# Nanobody mutations against a Nocardia DUF4440 domain-containing protein

The target, a DUF4440 domain-containing protein from Nocardia: MSDASGFDPRAEVEAVHRLLATWLGTDADPQVLDDFLATQHEDFSMVTVGGAVLGKKELRDGLRDARNSVPGLVIEISELEMVWHAGGLVVVRFVEGHRSGGAVEFRRTTAVLAADPGRRDRWLALQETAIAPRADRA

The starting nanobody, numbered sequentially along its chain: EVQLVESGGRLVRTGGSLRLSCAASGSTFSIYLMGWFRQAPGKEREVVALIFPDDDVTWHADFVKGRFTISRDNAKNTVYLQMNSLKPEDTAVYYCAAVDGERKSGYWGQGTQVTVSS

Predicted complex (target, then binder):
């Protein structure tokens, strides 16, 4: 039985953040949130830039209330690095640039993804750290 | 560089419990993403559980959910895997792993054998 193409962590990170930006930044179709949440493992957890620990339920409930809460939001992914790959896992690190209006905020994220073929709920855990804008990135 | 030494693997009956330990060398233990993996004969190594360095955020594979719990003790530079309600399917060599994000490298222990009898 043939499988889908191999897992591409860069493509996954970019696609998931496009879904998130569409949900937060427009009056998006409810299916966009469903598609985003389908990428998250049921036991997904994260540490936010503010230090809060959120599980999938808290994330889902918060996002339901956040449709178009940041109009025009664009999230750009940069500096993506493969930190480690073994045992069906990929650990990646990347920078998220959150742009809305004339402002941009940056976060550095470490994420753990399931690499199993054909899997949709790949996001297992992540941790975000706020970082300052750097002129050498502009 | 870090060295990892697993211990605690042994023969147990179905339904039994076991705690694995992984002692890590070095004072920077608290900054590593740590994990337990397992490898049954003829199978690829697979992730069992993970624990992030800060705030003890954890993740457990579906096949062990509710039965296994990863934890860590930074004072002892040790990560643990508490294994309850063991099944024959849990028979494997269990490996501890540490991920050093700065060096983009991972370290493995030598493994400890867990055998669950019917």

Every structure and binding outcome here is computed, and none is measured.

## F52->N

The binder's F52, in CDR2, rests against target V112, A125, L126 and Q127. Would you expect asparagine to help engagement?

No, it is predicted to hinder it, and the start remains the working design. The mutant has no reliable pose. A small polar amide is probably a poor cover for this mostly hydrophobic patch.

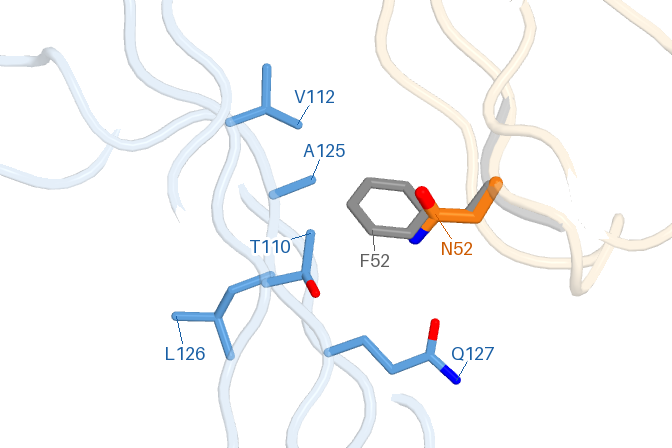
F52->N laid onto the earlier pose, with the old side chain gray, the new one orange, and target V112, A125, L126 and Q127 blue. Dashes in these pictures mark polar contacts in a single prediction; the text goes by what most predictions agree on, which may be fewer bonds.

## S105->T

In CDR3, S105 only grazes target V83 and W84. Is threonine an upgrade?

Yes, a large predicted upgrade, and this mutant becomes the working design. T105 makes a backbone-to-backbone hydrogen bond with target V83, while binder D54 and W59 gain contact with target V47 and H41, respectively. Threonine's branched side chain favors an extended backbone, which may help it pair with the target's strand.

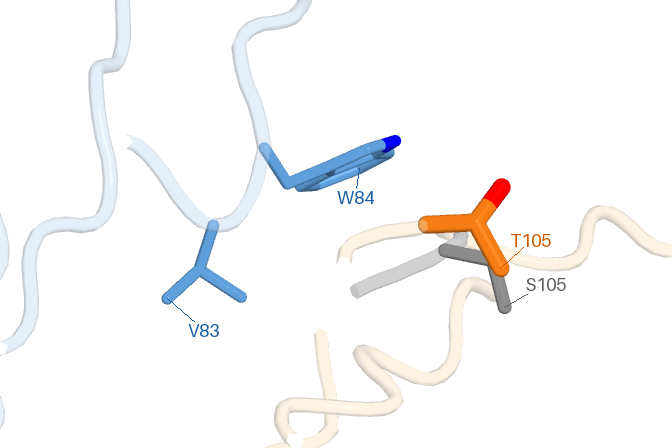
S105->T beside target V83 and W84.

## L33->N and K104->R

L33 in CDR1 touches target V91. K104 in CDR3 lies against target E81 and V83, forming a salt bridge with E81. Do asparagine at 33 and arginine at 104 tighten or loosen the complex?

They greatly loosen the modelled complex and are dropped. No dependable pose emerges. Arginine keeps the charge, so its bulkier tip or the loss of hydrophobic L33 could be responsible.

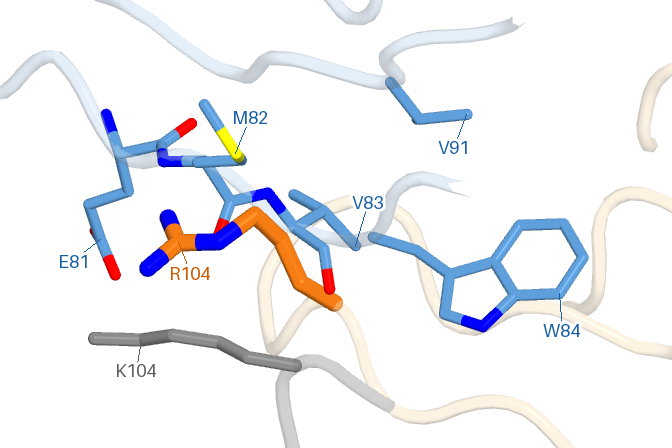
K104->R laid onto the earlier pose, near target E81, V83 and V91.

## D56->L and G101->V

D56 in CDR2 contacts target V53, and the backbone of G101 in CDR3 hydrogen-bonds to target R93. How do leucine at 56 and valine at 101 change affinity?

They raise predicted affinity, and both join the working design. L56 still meets V53, and V101 settles against target V83 and R93. Binder E102 gains a salt bridge with R93, and binder V57 trades target V53 for S45. The recently gained D54 contact and T105 backbone bond disappear. Added nonpolar contact may outweigh those losses, though neither mutation can be credited alone.

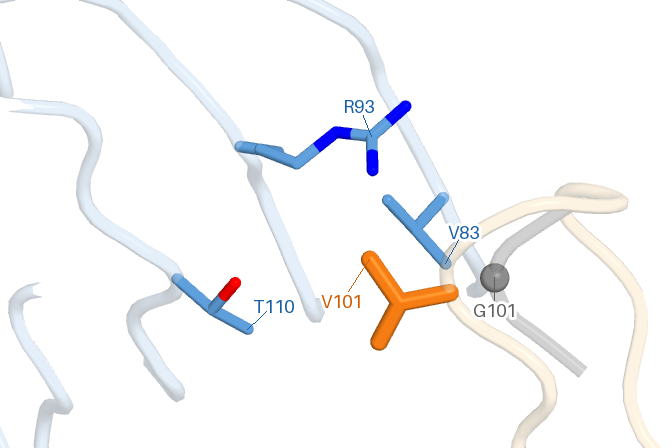
G101->V among target V83, R93 and T110.

## V101->G and K104->S

Binder V101 leans on target V83 and R93, while binder K104 pairs with target E81. Should glycine at 101 and serine at 104 help engagement?

No, they are expected to hinder it severely, so the working design stands. The mutant cannot be placed with confidence. Earlier designs tolerate glycine at 101, which casts suspicion on losing the lysine.

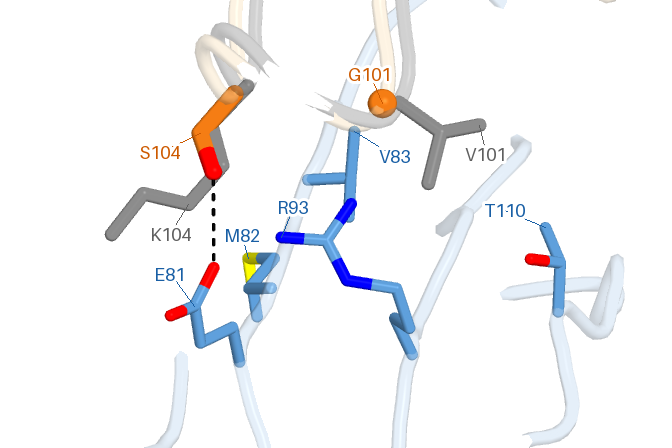
K104->S and V101->G near target E81, V83 and R93.

## L56->V and V57->T

In CDR2, L56 touches target V53, and V57 lies along target S45, M46 and V47. Are valine at 56 and threonine at 57 an upgrade?

No, the prediction is a sideways move, and neither is kept. V56 still reaches V53, T57 retains target M46 and V47, and binder W59 picks up target D43. Threonine has nearly valine's shape, which may explain the tolerance.

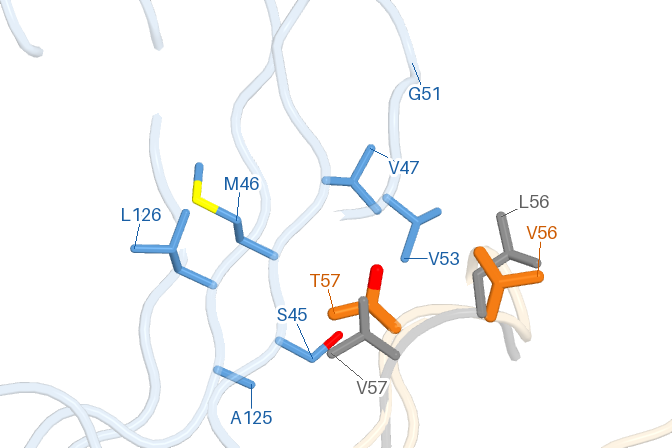
V57->T and L56->V beside target S45, M46, V47 and V53.

## I31->Y, E102->D and K104->N

I31 in CDR1 has no lasting target contact, whereas binder E102 and K104 form salt bridges with target R93 and E81. Do tyrosine, aspartate and asparagine, respectively, tighten or loosen the complex?

They loosen the computed complex and are set aside. Y31 finds no steady partner, and D102 keeps its bridge. N104 only hydrogen-bonds to E81, though it still touches target V83. Binder V101 gains a backbone bond to R93, but binder W59 loses hold of target H41. The missing charge pair at 104 is a plausible cause.

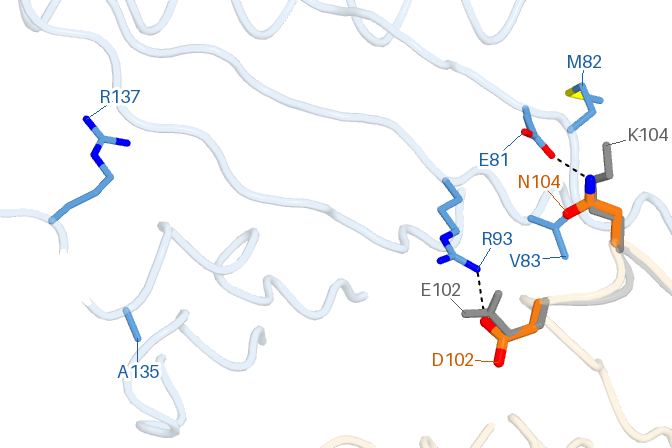
K104->N and E102->D with target E81, V83 and R93.

## I31->L and W59->L

Binder I31 makes no steady contact. W59 in CDR2 sits against target H41 and L124, hydrogen-bonding to H41. What does leucine at both positions do to affinity?

Predicted affinity stays about the same, and so we keep the working design. L31 remains unengaged, while L59 touches target V112 and L124. Binder F37 loses target L89, and binder V57 loses target S45. Leucine's hydrophobic contacts may make up for leaving H41.

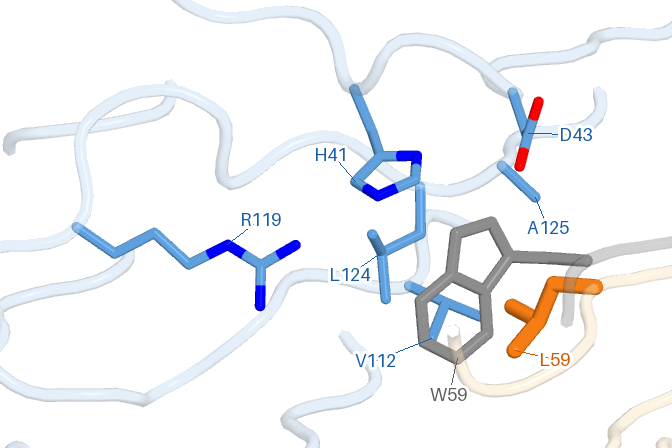
W59->L near target H41, V112 and L124.

## F52->L and G106->Y

Binder F52 covers target V112 and A125 through Q127, and G106 in CDR3 just brushes target W84. Would you expect leucine at 52 and tyrosine at 106 to help?

No, they are predicted to hinder engagement, and the mutant is dropped. Y106 reaches W84, but L52 keeps only A125 and L126, and binder E102 loses its bridge to target R93. Either reduced coverage at 52 or a bulky tyrosine shifting CDR3 might account for this.

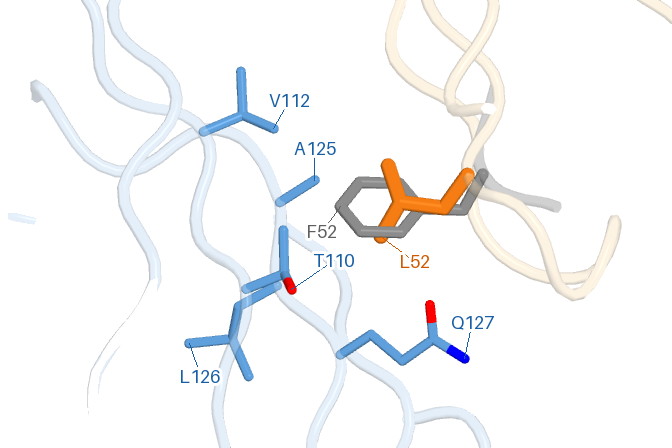
F52->L against target V112, A125, L126 and Q127.

## I31->D, L56->F and K104->N

Binder I31 lacks a regular partner, L56 meets target V53, and binder K104 bridges to target E81. Are aspartate, phenylalanine and asparagine, in that order, an upgrade?

No, they are a large predicted downgrade, and none is retained. Neither D31 nor F56 holds a steady contact, and N104 replaces the salt bridge with a hydrogen bond. Binder V101 gains a backbone bond to target R93, while binder W59 loses its bond to target H41. Losing the V53 contact may compound the loss of charge at 104.

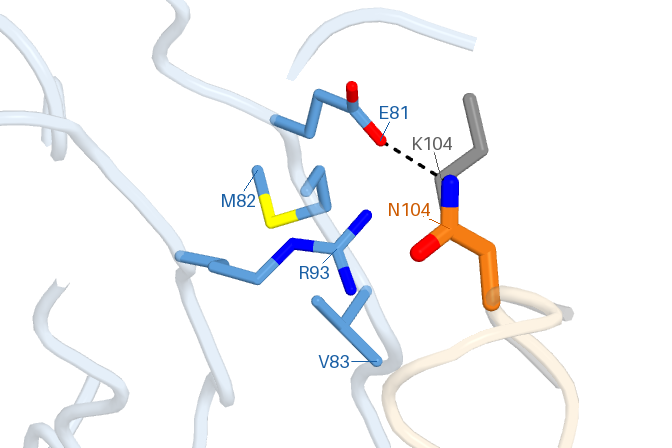
K104->N beside target E81, M82 and V83.

## K104->S, T105->L and G106->S

Binder K104 contacts target E81 and V83. Its neighbors T105 and G106 skim target W84, with T105 also near V83. Do serine, leucine and serine along this stretch tighten or loosen the complex?

The modelled complex loosens sharply, so the working design stays. S104 hydrogen-bonds to E81 and S106 meets W84, but L105 has no stable contact. Among other shifts, binder W59 leaves target H41, and binder V101 leaves V83. Removing both the positive charge and the strand-favoring threonine probably costs more than the new contacts return.

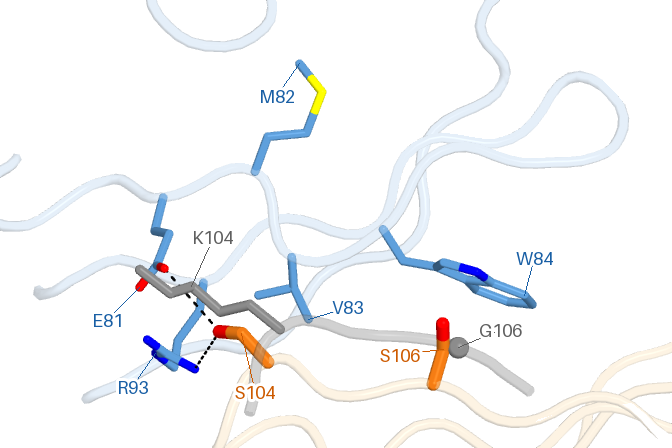
K104->S and G106->S along target E81, V83 and W84.

## F52->T, W59->F and V101->M

Binder F52 covers the patch around target L126, W59 meets target H41 and L124, and binder V101 touches target V83 and R93. How do threonine, phenylalanine and methionine, respectively, change affinity?

Computed affinity falls steeply, and the mutant is discarded. T52 scarcely reaches target Q127. F59 keeps its neighbors but not the hydrogen bond, while M101 touches V83 and target T110 and bonds to R93 through its backbone. Binder L50 loses target V112, and binder E102 loses its salt bridge. Uncovering the hydrophobic patch is a likely contributor.

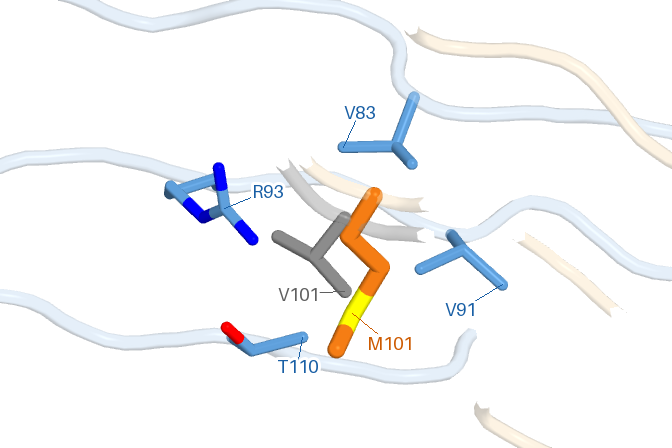
V101->M among target V83, V91, R93 and T110.

## V101->T, E102->D and K104->S

In CDR3, V101 rests on target V83 and R93, while E102 and K104 pair with target R93 and E81. Should threonine, aspartate and serine, respectively, help engagement?

No, engagement is predicted to suffer, and the working design holds. T101 touches V83 and makes a backbone bond to R93, and D102 preserves its bridge. S104 hydrogen-bonds to E81 but misses V83. Again, a short neutral residue seems a poor substitute for lysine, although 104 is not changed alone.

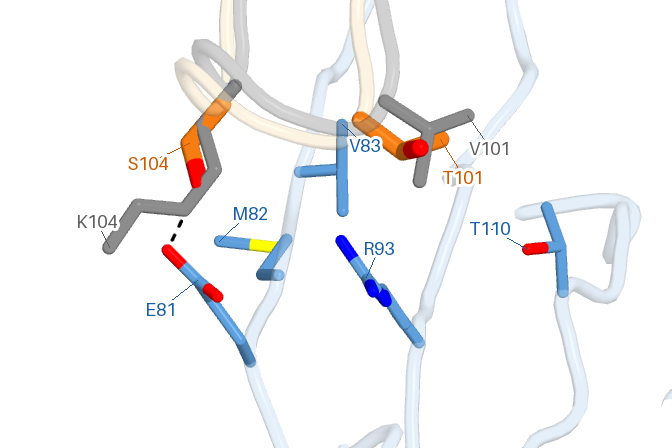
V101->T and K104->S near target E81, V83 and R93.

## L50->I, F52->L and G106->A

L50 in CDR2 contacts target L89 and V112. Binder F52 spans target V112 and A125 through Q127, and binder G106 grazes target W84. Are isoleucine, leucine and alanine, in that order, an upgrade?

Yes, they are a predicted upgrade, and this mutant becomes the working design. A106 fits against W84, and binder F37 exchanges target L89 for A86. Yet I50 only brushes L89 and A125, and L52 keeps just target L126, so the CDR2 contacts do not explain the gain. Because L52 also appears in the poorer mutant with Y106, a small methyl group at 106 may suit W84 better, but the effect of I50 cannot be separated out.

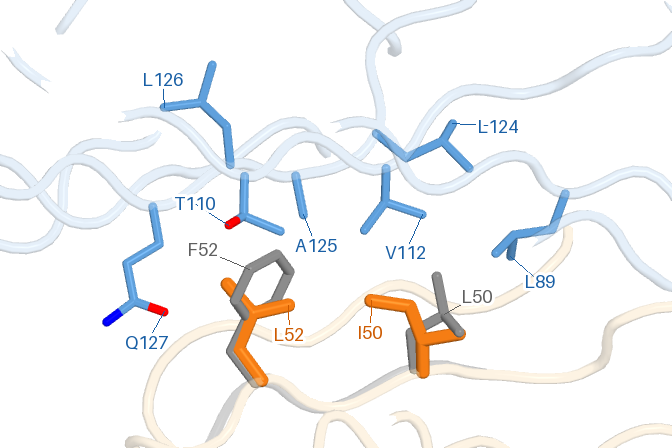
F52->L and L50->I near target L89, V112, A125 and L126.

## L52->I, E102->D and K104->D

Binder L52 touches target L126, while binder E102 and K104 bridge to target R93 and E81. Do isoleucine at 52 and two aspartates tighten or loosen the complex?

They loosen the modelled complex drastically and are not kept. With no trustworthy pose, we can only infer a cause: D104 would put a negative charge beside the negative E81.

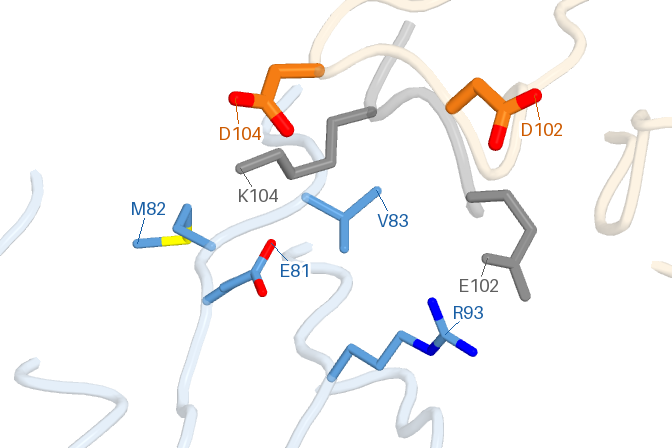
K104->D and E102->D laid onto the earlier pose, near target E81 and R93.

## A97->F

At the base of CDR3, A97 sits against target W84. How does phenylalanine change affinity?

It greatly lowers predicted affinity, so alanine stays. No convincing pose is found. Binder F37, V99, A106 and W108 already surround W84, probably leaving no room for another ring.

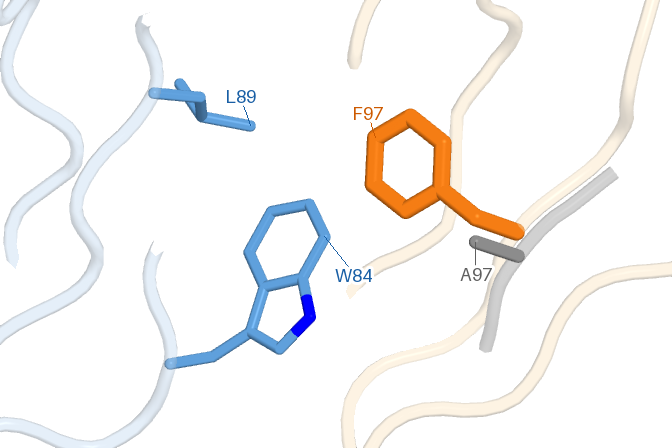
A97->F beside target W84 and L89.

## What the predictions favor

The best design carries L50->I, F52->L, D56->L, G101->V, S105->T and G106->A. It is predicted to bind far better than the start, with a confidently modelled interface.

Its sequence: EVQLVESGGRLVRTGGSLRLSCAASGSTFSIYLMGWFRQAPGKEREVVAIILPDDLVTWHADFVKGRFTISRDNAKNTVYLQMNSLKPEDTAVYYCAAVDVERKTAYWGQGTQVTVSS

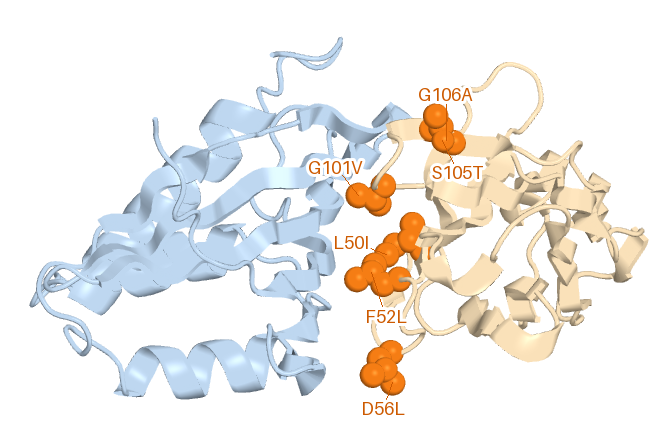
The final complex, with the target pale blue, the binder pale orange and side chains that differ from the start as orange spheres.

The predictions favor a snug hydrophobic enclosure for target W84, built from binder F37, A97, V99, A106 and W108, with small side chains at 97 and 106. Binder L33 covers target V91, and binder V47 pairs its backbone with target G87.

In CDR3, they favor threonine at 105, the only gain traced to a single mutation, along with valine at 101 and an acid at 102 facing target R93. Lysine at 104 faces target E81, and every mutant replacing it fares worse, though always with other mutations present.

In CDR2, they favor nonpolar side chains at 52, 56 and 59, against target L126, V53 and L124. Positions 56, 57 and 59 tolerate some variation, while 31 makes no steady contact in any form tried. The changes to avoid are small polar residues at 52, bulk at 97, and removing or reversing the charge at 104.